The surface covered by this binder, on Parkinson disease protein 7, is formed by several helices and neighbouring loops, and mixes charged, polar and hydrophobic side chains.

Target sequence: MASKRALVILAKGAEEMETVIPVDVMRRAGIKVTVAGLAGKDPVQCSRDVVICPDASLEDAKKEGPYDVVVLPGGNLGAQNLSESAAVKEILKEQENRKGLIAAICAGPTALLAHEIGFGSKVTTHPLAKDKMMNGGHYTYSENRVEKDGLILTSRGPGTSFEFALAIVEALNGKEVAAQVKAPLVLKD

Starting 66-residue minibinder: MRYTPEQYRRLVAYMARYFERRGSEGARIDRRILRRADAAGDYEYLDAFFDFNRDLPREAAREVLQ

Here is the predicted structure of the unmutated complex.
Amino acid sequence: MASKRALVILAKGAEEMETVIPVDVMRRAGIKVTVAGLAGKDPVQCSRDVVICPDASLEDAKKEGPYDVVVLPGGNLGAQNLSESAAVKEILKEQENRKGLIAAICAGPTALLAHEIGFGSKVTTHPLAKDKMMNGGHYTYSENRVEKDGLILTSRGPGTSFEFALAIVEALNGKEVAAQVKAPLVLKD
Amino acid sequence: MRYTPEQYRRLVAYMARYFERRGSEGARIDRRILRRADAAGDYEYLDAFFDFNRDLPREAAREVLQ
């Protein structure tokens, strides 16, 4: 009955579509979404120069945890910033320990590698992030547009953002809610 | 091709130094991939990689292409 809660971690260089589309779709599903700025509350310049204002700093958003899903957008620079953050490591480790959902898209899954999250999982990434993600042999690689292995949900890039978002909705709220959210989006079959 | 071979070399050198300074394992992997593509003259791959890292190659261009 209680609404599910999502944390979207927004870093400089994030991919705009992979940020905004999951936020939009999850909110249509009744999920309470917090867009948290990695570096604080200031506006974030994304990979194609769209500027997104976070809802809160990551520091403050963490205090309001835990969340039913933690979402990592891509953008190679954005993912690198996520990979180098001690705060992100802490959040991801806590989410993994509580068996909460972690969703990452495009280059975003490389932050899971950097923080040693979900080793042994079947994952996908942007094709250009495959070699990085597979460094050290810690994951099994999939070319599916969306891949879910237990509590690790991954997807490939901006063109899979709707599929990624609907998979999160399905995981949190079930297939019926995902179908209800999908219908008015007028997606190409 | 967006650049001359010499321009690609200069861009790659700047970006490789940036990744080295970041020091993370992911940055070291990106540096290795970048250097391999430059050595092979794989400019199609370099263009795709630059697009994947958009802000960094734009900064590099401002700094090293005159």

All structures and binding outcomes here came from computation, and none was measured. Each variant was built on the best design so far, the incumbent, and compared with it.

A27E, in the binder's second helix, was predicted to make little difference to binding. Ala27 had only grazed the target's Gln80. Glutamate packed against it but brought a negative charge near the target's Glu84, and the binder's Arg22 and Ser24 lost hydrogen bonds. Gains and losses may have cancelled, and the starting design stayed.

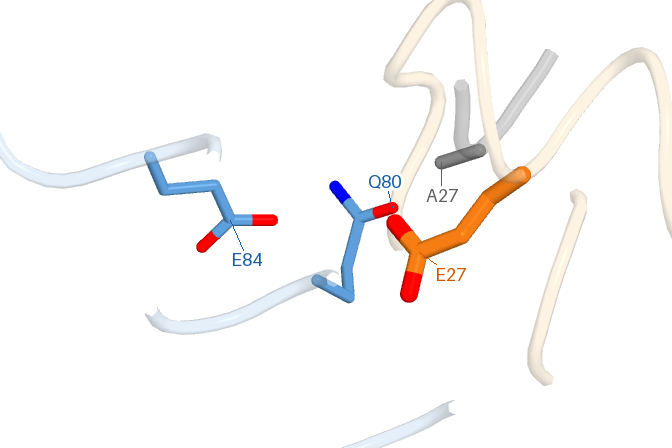
A27E beside the target's Gln80 and Glu84, with the old side chain gray, the new one orange and target residues blue. Here and below, any dashes link polar atoms that lie close in one sampled model; the description keeps to bonds found in a majority of the models.

D55P, in the fourth helix, appeared highly beneficial to predicted binding. Asp55 had sat close to a like charge, the target's Asp49, whereas proline was neutral and packed against the target's Leu77. The binder's Phe52 also gained a backbone hydrogen bond to the target's Asn76. Trading repulsion for hydrophobic contact probably helped, and this became the incumbent.

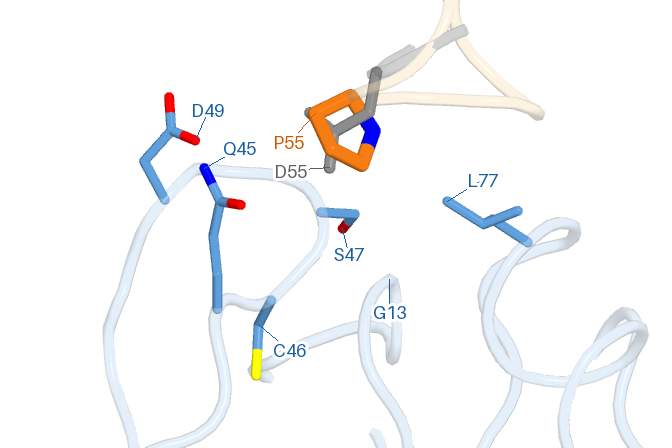
D55P with the target's Ser47, Asp49 and Leu77.

In our computational screen, S24D with F52L was predicted to weaken binding sharply. Ser24, in a binder loop, had hydrogen-bonded to the target's Gln80 and Glu84; aspartate lost those bonds and faced Glu84 with a like charge. In the third helix, Phe52 had nestled among the target's Asn76, Ala107, His126, Leu128 and Ala129, and leucine reached neither alanine. Either change could have hurt, and the pair was dropped.

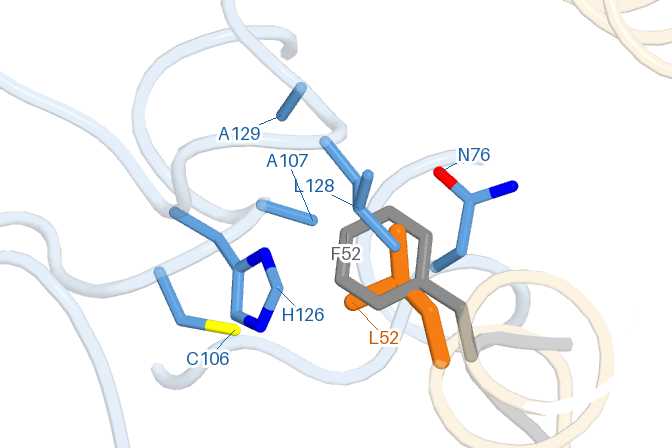
F52L among the target's Asn76, Ala107, His126, Leu128 and Ala129.

R22T with F52Y was likely, by the prediction, to be very detrimental to binding. Arg22, in the first helix, had formed a salt bridge with the target's Glu84 and a hydrogen bond with its Asn81, and the short threonine made neither. Tyr52 kept the phenylalanine's contacts and added a hydrogen bond to the target's Asn76. That made losing arginine the more visible suspect, though the hydroxyl could also have carried a cost. Neither replacement was kept.

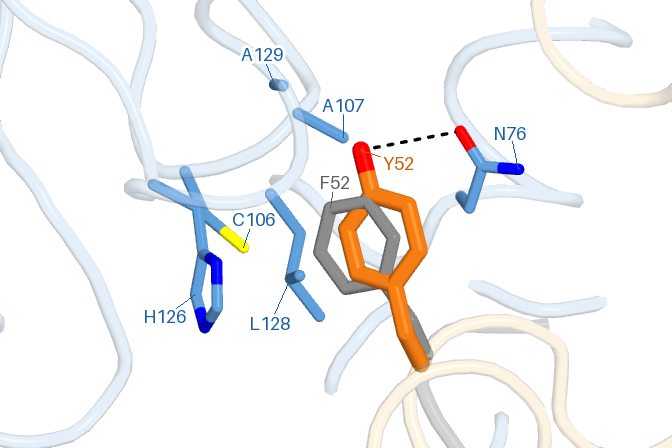
F52Y with the target's Asn76, Ala107, His126, Leu128 and Ala129.

The binder with R10K was expected to bind about as avidly as the incumbent. At this first-helix position neither arginine nor lysine made steady contact with the target, and the charge was conserved. Arg10 stayed.

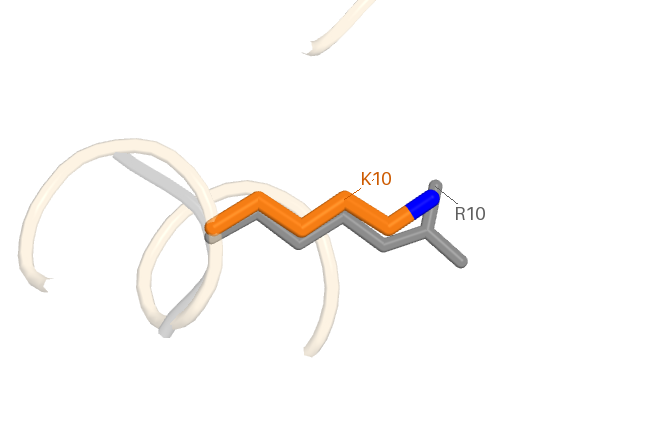
R10K, with no target residue close enough to draw.

D30K with R54H was predicted to impair binding severely. Asp30, in the second helix, had hydrogen-bonded to the target's Asn76 and paired with its Lys132, while Arg54, in the fourth, had bonded to the backbone of its Ser47. The variant could not be placed reliably on the target, so its contacts were unknown. Putting a positive charge opposite Lys132 was a plausible cause, but histidine's share could not be separated. Both were discarded.

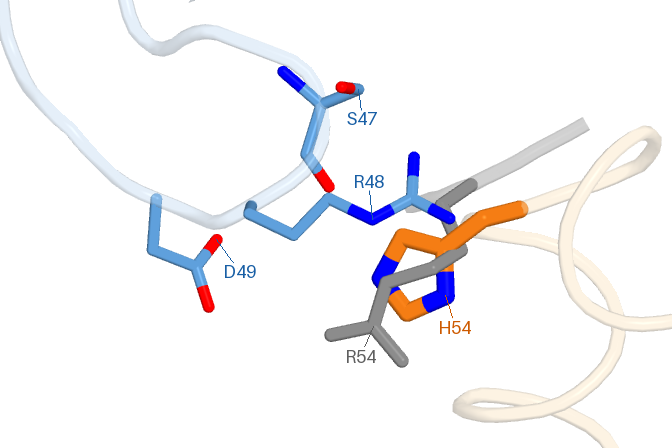
R54H near the target's Ser47, Arg48 and Asp49.

R54P with P55A appeared strongly detrimental in the model. Pro54 rested against the target's Ser47 and Arg48 without arginine's hydrogen bond, and Ala55 gave up the contact with its Leu77. The binder's Asp51 also lost a salt bridge to Arg48, and Phe52 lost its backbone bond. Moving the rigid proline may have disturbed this whole stretch, and the incumbent stood.

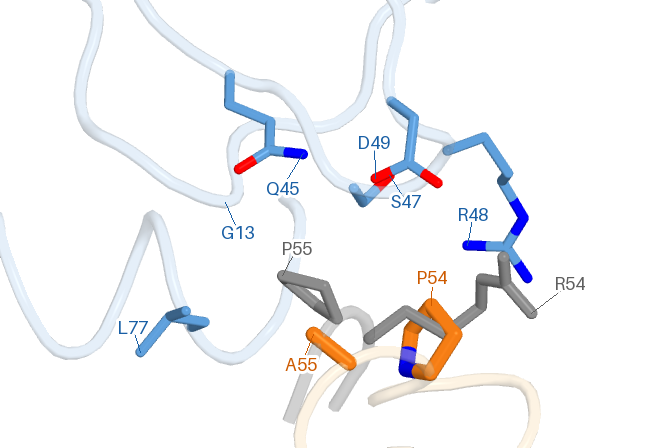
R54P and P55A with the target's Ser47, Arg48, Asp49 and Leu77.

E25I with R36K, both in the second helix, was predicted to leave binding essentially unchanged. Glutamate and isoleucine alike only brushed the target's Asn135. Lys36 lost the salt bridge arginine had made with the target's Asp131, suggesting that this bridge contributed little. The pair was not adopted.

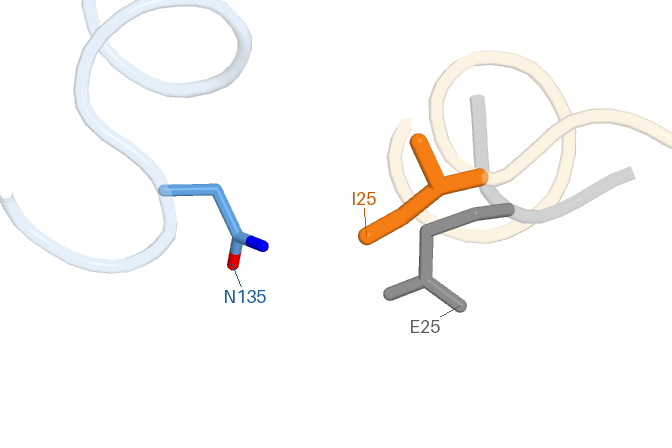
E25I beside the target's Asn135.

F52W with P55N was likely to be much worse for binding, according to the model. Tryptophan touched the same target residues as phenylalanine but lost the backbone bond to Asn76. The polar Asn55 only skimmed the target's Leu77, where proline had packed. A crowded ring, the lost proline or both could explain the result, and neither replacement was retained.

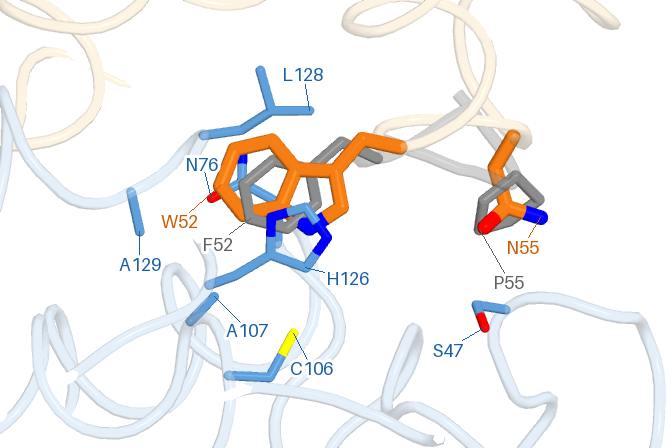
F52W and P55N with the target's Ser47, Asn76, Ala107, His126, Leu128 and Ala129.

The binder with F52L alone was expected to bind less avidly than the incumbent. Leucine again kept the backbone bond but missed the target's Ala107 and Ala129, suggesting that the broad ring filled this pocket better. The drop was milder than with S24D included, so that aspartate had probably added its own penalty. Phe52 stayed.

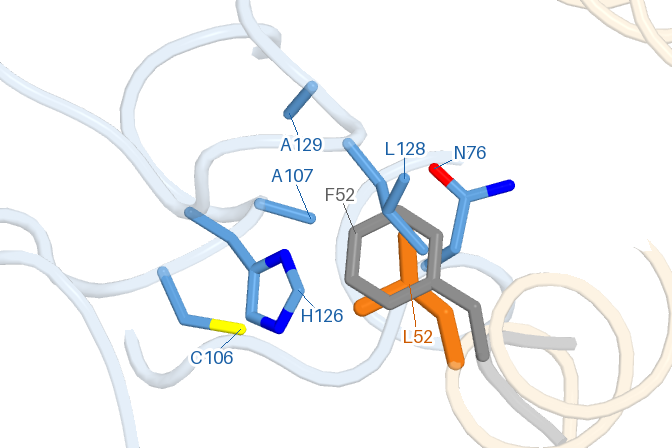
F52L with the target's Asn76, Ala107, His126, Leu128 and Ala129.

D30E impaired predicted binding. Glutamate preserved both the hydrogen bond to the target's Asn76 and the salt bridge to its Lys132, and even packed against that lysine. The contacts did not explain the loss, although a longer, more flexible side chain can cost more to hold in place. Asp30 was retained.

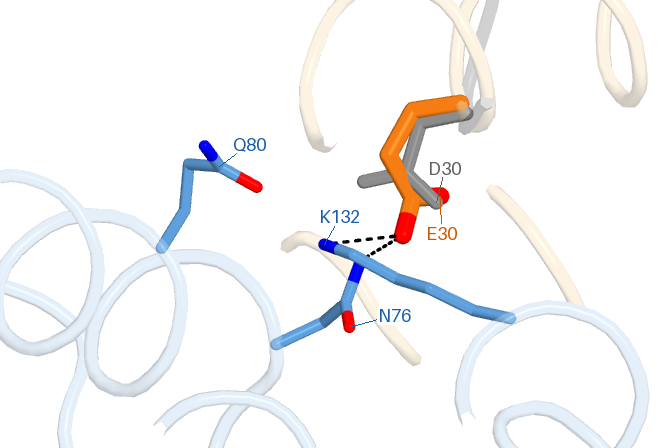
D30E with the target's Asn76, Gln80 and Lys132.

G26F with R54Y appeared inconsequential for predicted binding. Gly26, in the second helix, had hardly met the target, while phenylalanine reached its Ser83, Thr110, Leu113, Ala114 and Lys132. However, the binder's Ile29 lost its packing on the target's Lys132 and Asn135, and Tyr54 lay against the target's Arg48 without bonding to Ser47. The new contacts may simply have offset the lost ones, and the incumbent remained.

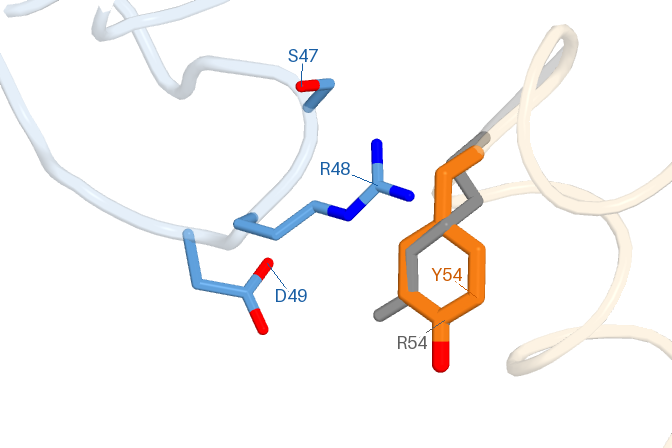
R54Y near the target's Ser47, Arg48 and Asp49.

A27E, now on the design carrying Pro55, was predicted to weaken binding. As before, glutamate packed on the target's Gln80, which alanine had scarcely reached, and approached its Glu84. Repulsion may have outweighed packing this time, though the contacts did not show why the two backgrounds differed. Ala27 stayed.

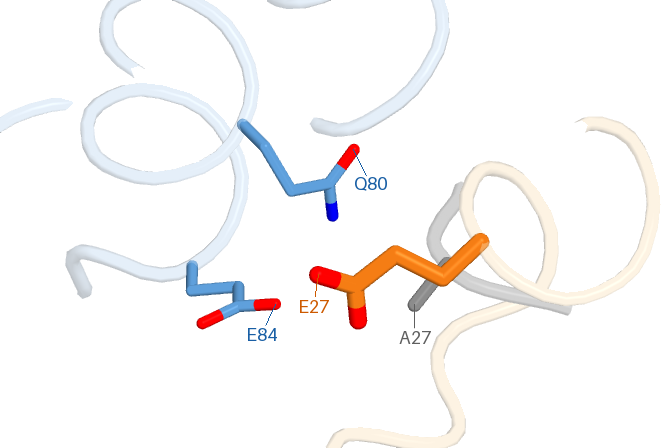
A27E beside the target's Gln80 and Glu84.

P57A with R58Q, in the fourth helix, was likely to benefit binding, by the prediction. Neither residue at position 57 held a steady target contact, and Gln58 gave up arginine's salt bridge to the target's Asp49. Pro55 gained packing on the target's Ser47, while Arg54 lost its own packing there and Phe52 lost its backbone bond. These shifts offered no clear explanation, although alanine generally suits a helix better than proline. The pair was carried forward together as the new incumbent.

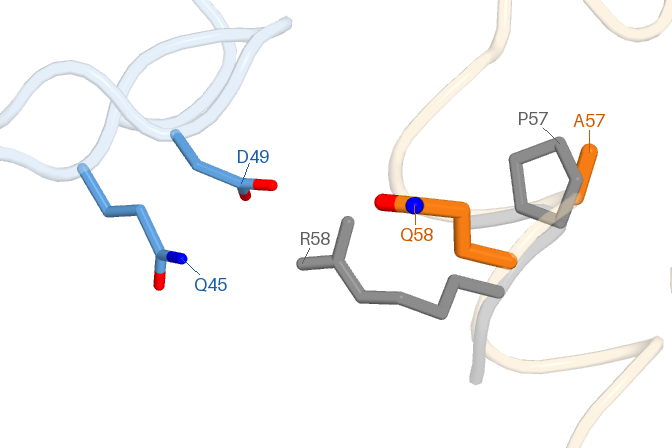
P57A and R58Q near the target's Gln45 and Asp49.

The binder with R28A was expected to bind about as well as this incumbent. Neither side chain at this second-helix position engaged the target steadily, so there was presumably little to lose. Arg28 was left in place.

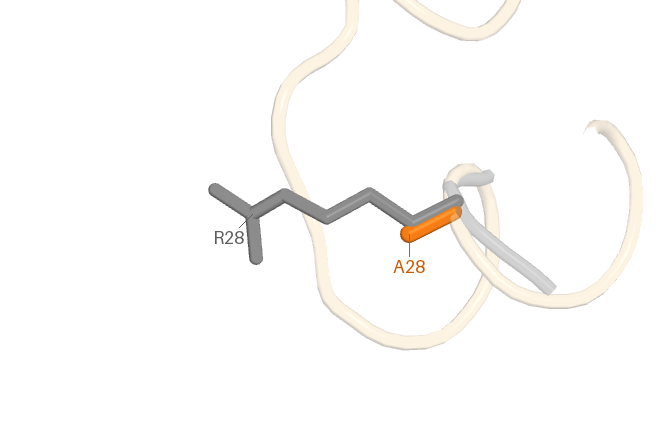
R28A, with no target residue near enough to draw.

I33L with F52M was predicted to impair binding. In the second helix, Leu33 grazed the target's Asp131 just as isoleucine had. The flexible Met52 missed the target's Ala129, as leucine had at that position, which suggested a poorer fit despite new contacts from the binder's Tyr18, Phe19 and Arg36. The pair was rejected.

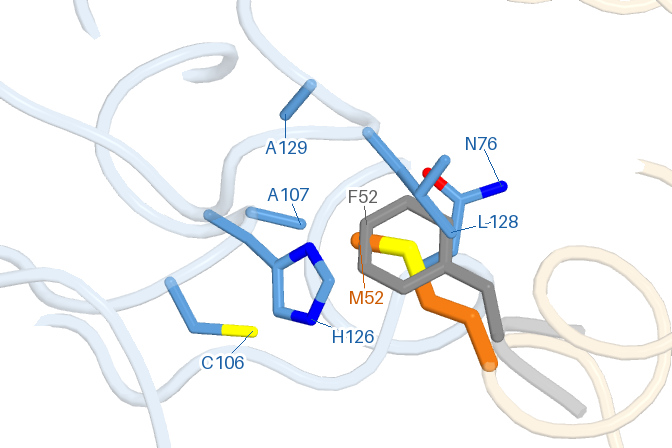
F52M with the target's Asn76, Ala107, His126, Leu128 and Ala129.

The best design overall carried D55P, P57A and R58Q. It had a confidently modelled interface and was predicted to bind far better than the start.

Final sequence: MRYTPEQYRRLVAYMARYFERRGSEGARIDRRILRRADAAGDYEYLDAFFDFNRPLAQEAAREVLQ

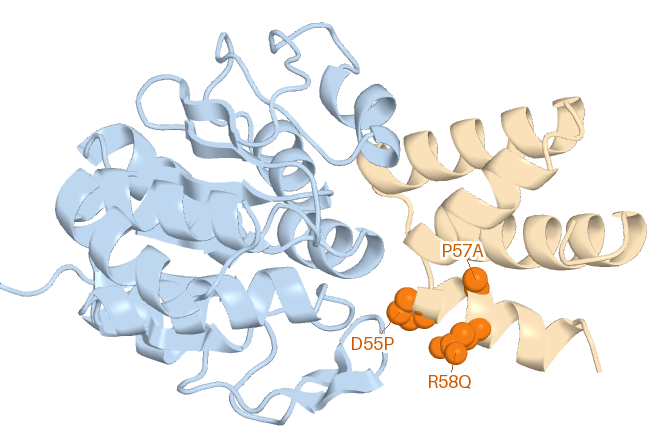
The final complex, with the target pale blue, the binder pale orange and side chains that differ from the start as orange spheres.

For this target, the predictions favored phenylalanine at binder position 52, in the pocket formed by Asn76, Ala107, His126, Leu128 and Ala129, and proline at 55, against the target's Ser47 and Leu77. They also favored the short acid Asp30 facing the target's Asn76 and Lys132. With less direct evidence, they supported a long, positive Arg22 and a small, neutral, hydrogen-bonding Ser24 beside the target's Glu84. The binder's Ile29 and Tyr45 supplied further packing, and Asp51, Asn53 and Arg54 supplied polar contacts, though none was tested alone.

The predictions argued against acids at binder positions 24, 27 and 55, close to the target's Glu84 or Asp49, against lengthening Asp30 or reversing its charge, and against replacing Phe52 with a non-aromatic side chain. Larger rings at 52 lost too, but only in company with other replacements. Extra contacts alone did not ensure better predicted binding, and the salt bridges from binder positions 36 and 58 appeared dispensable.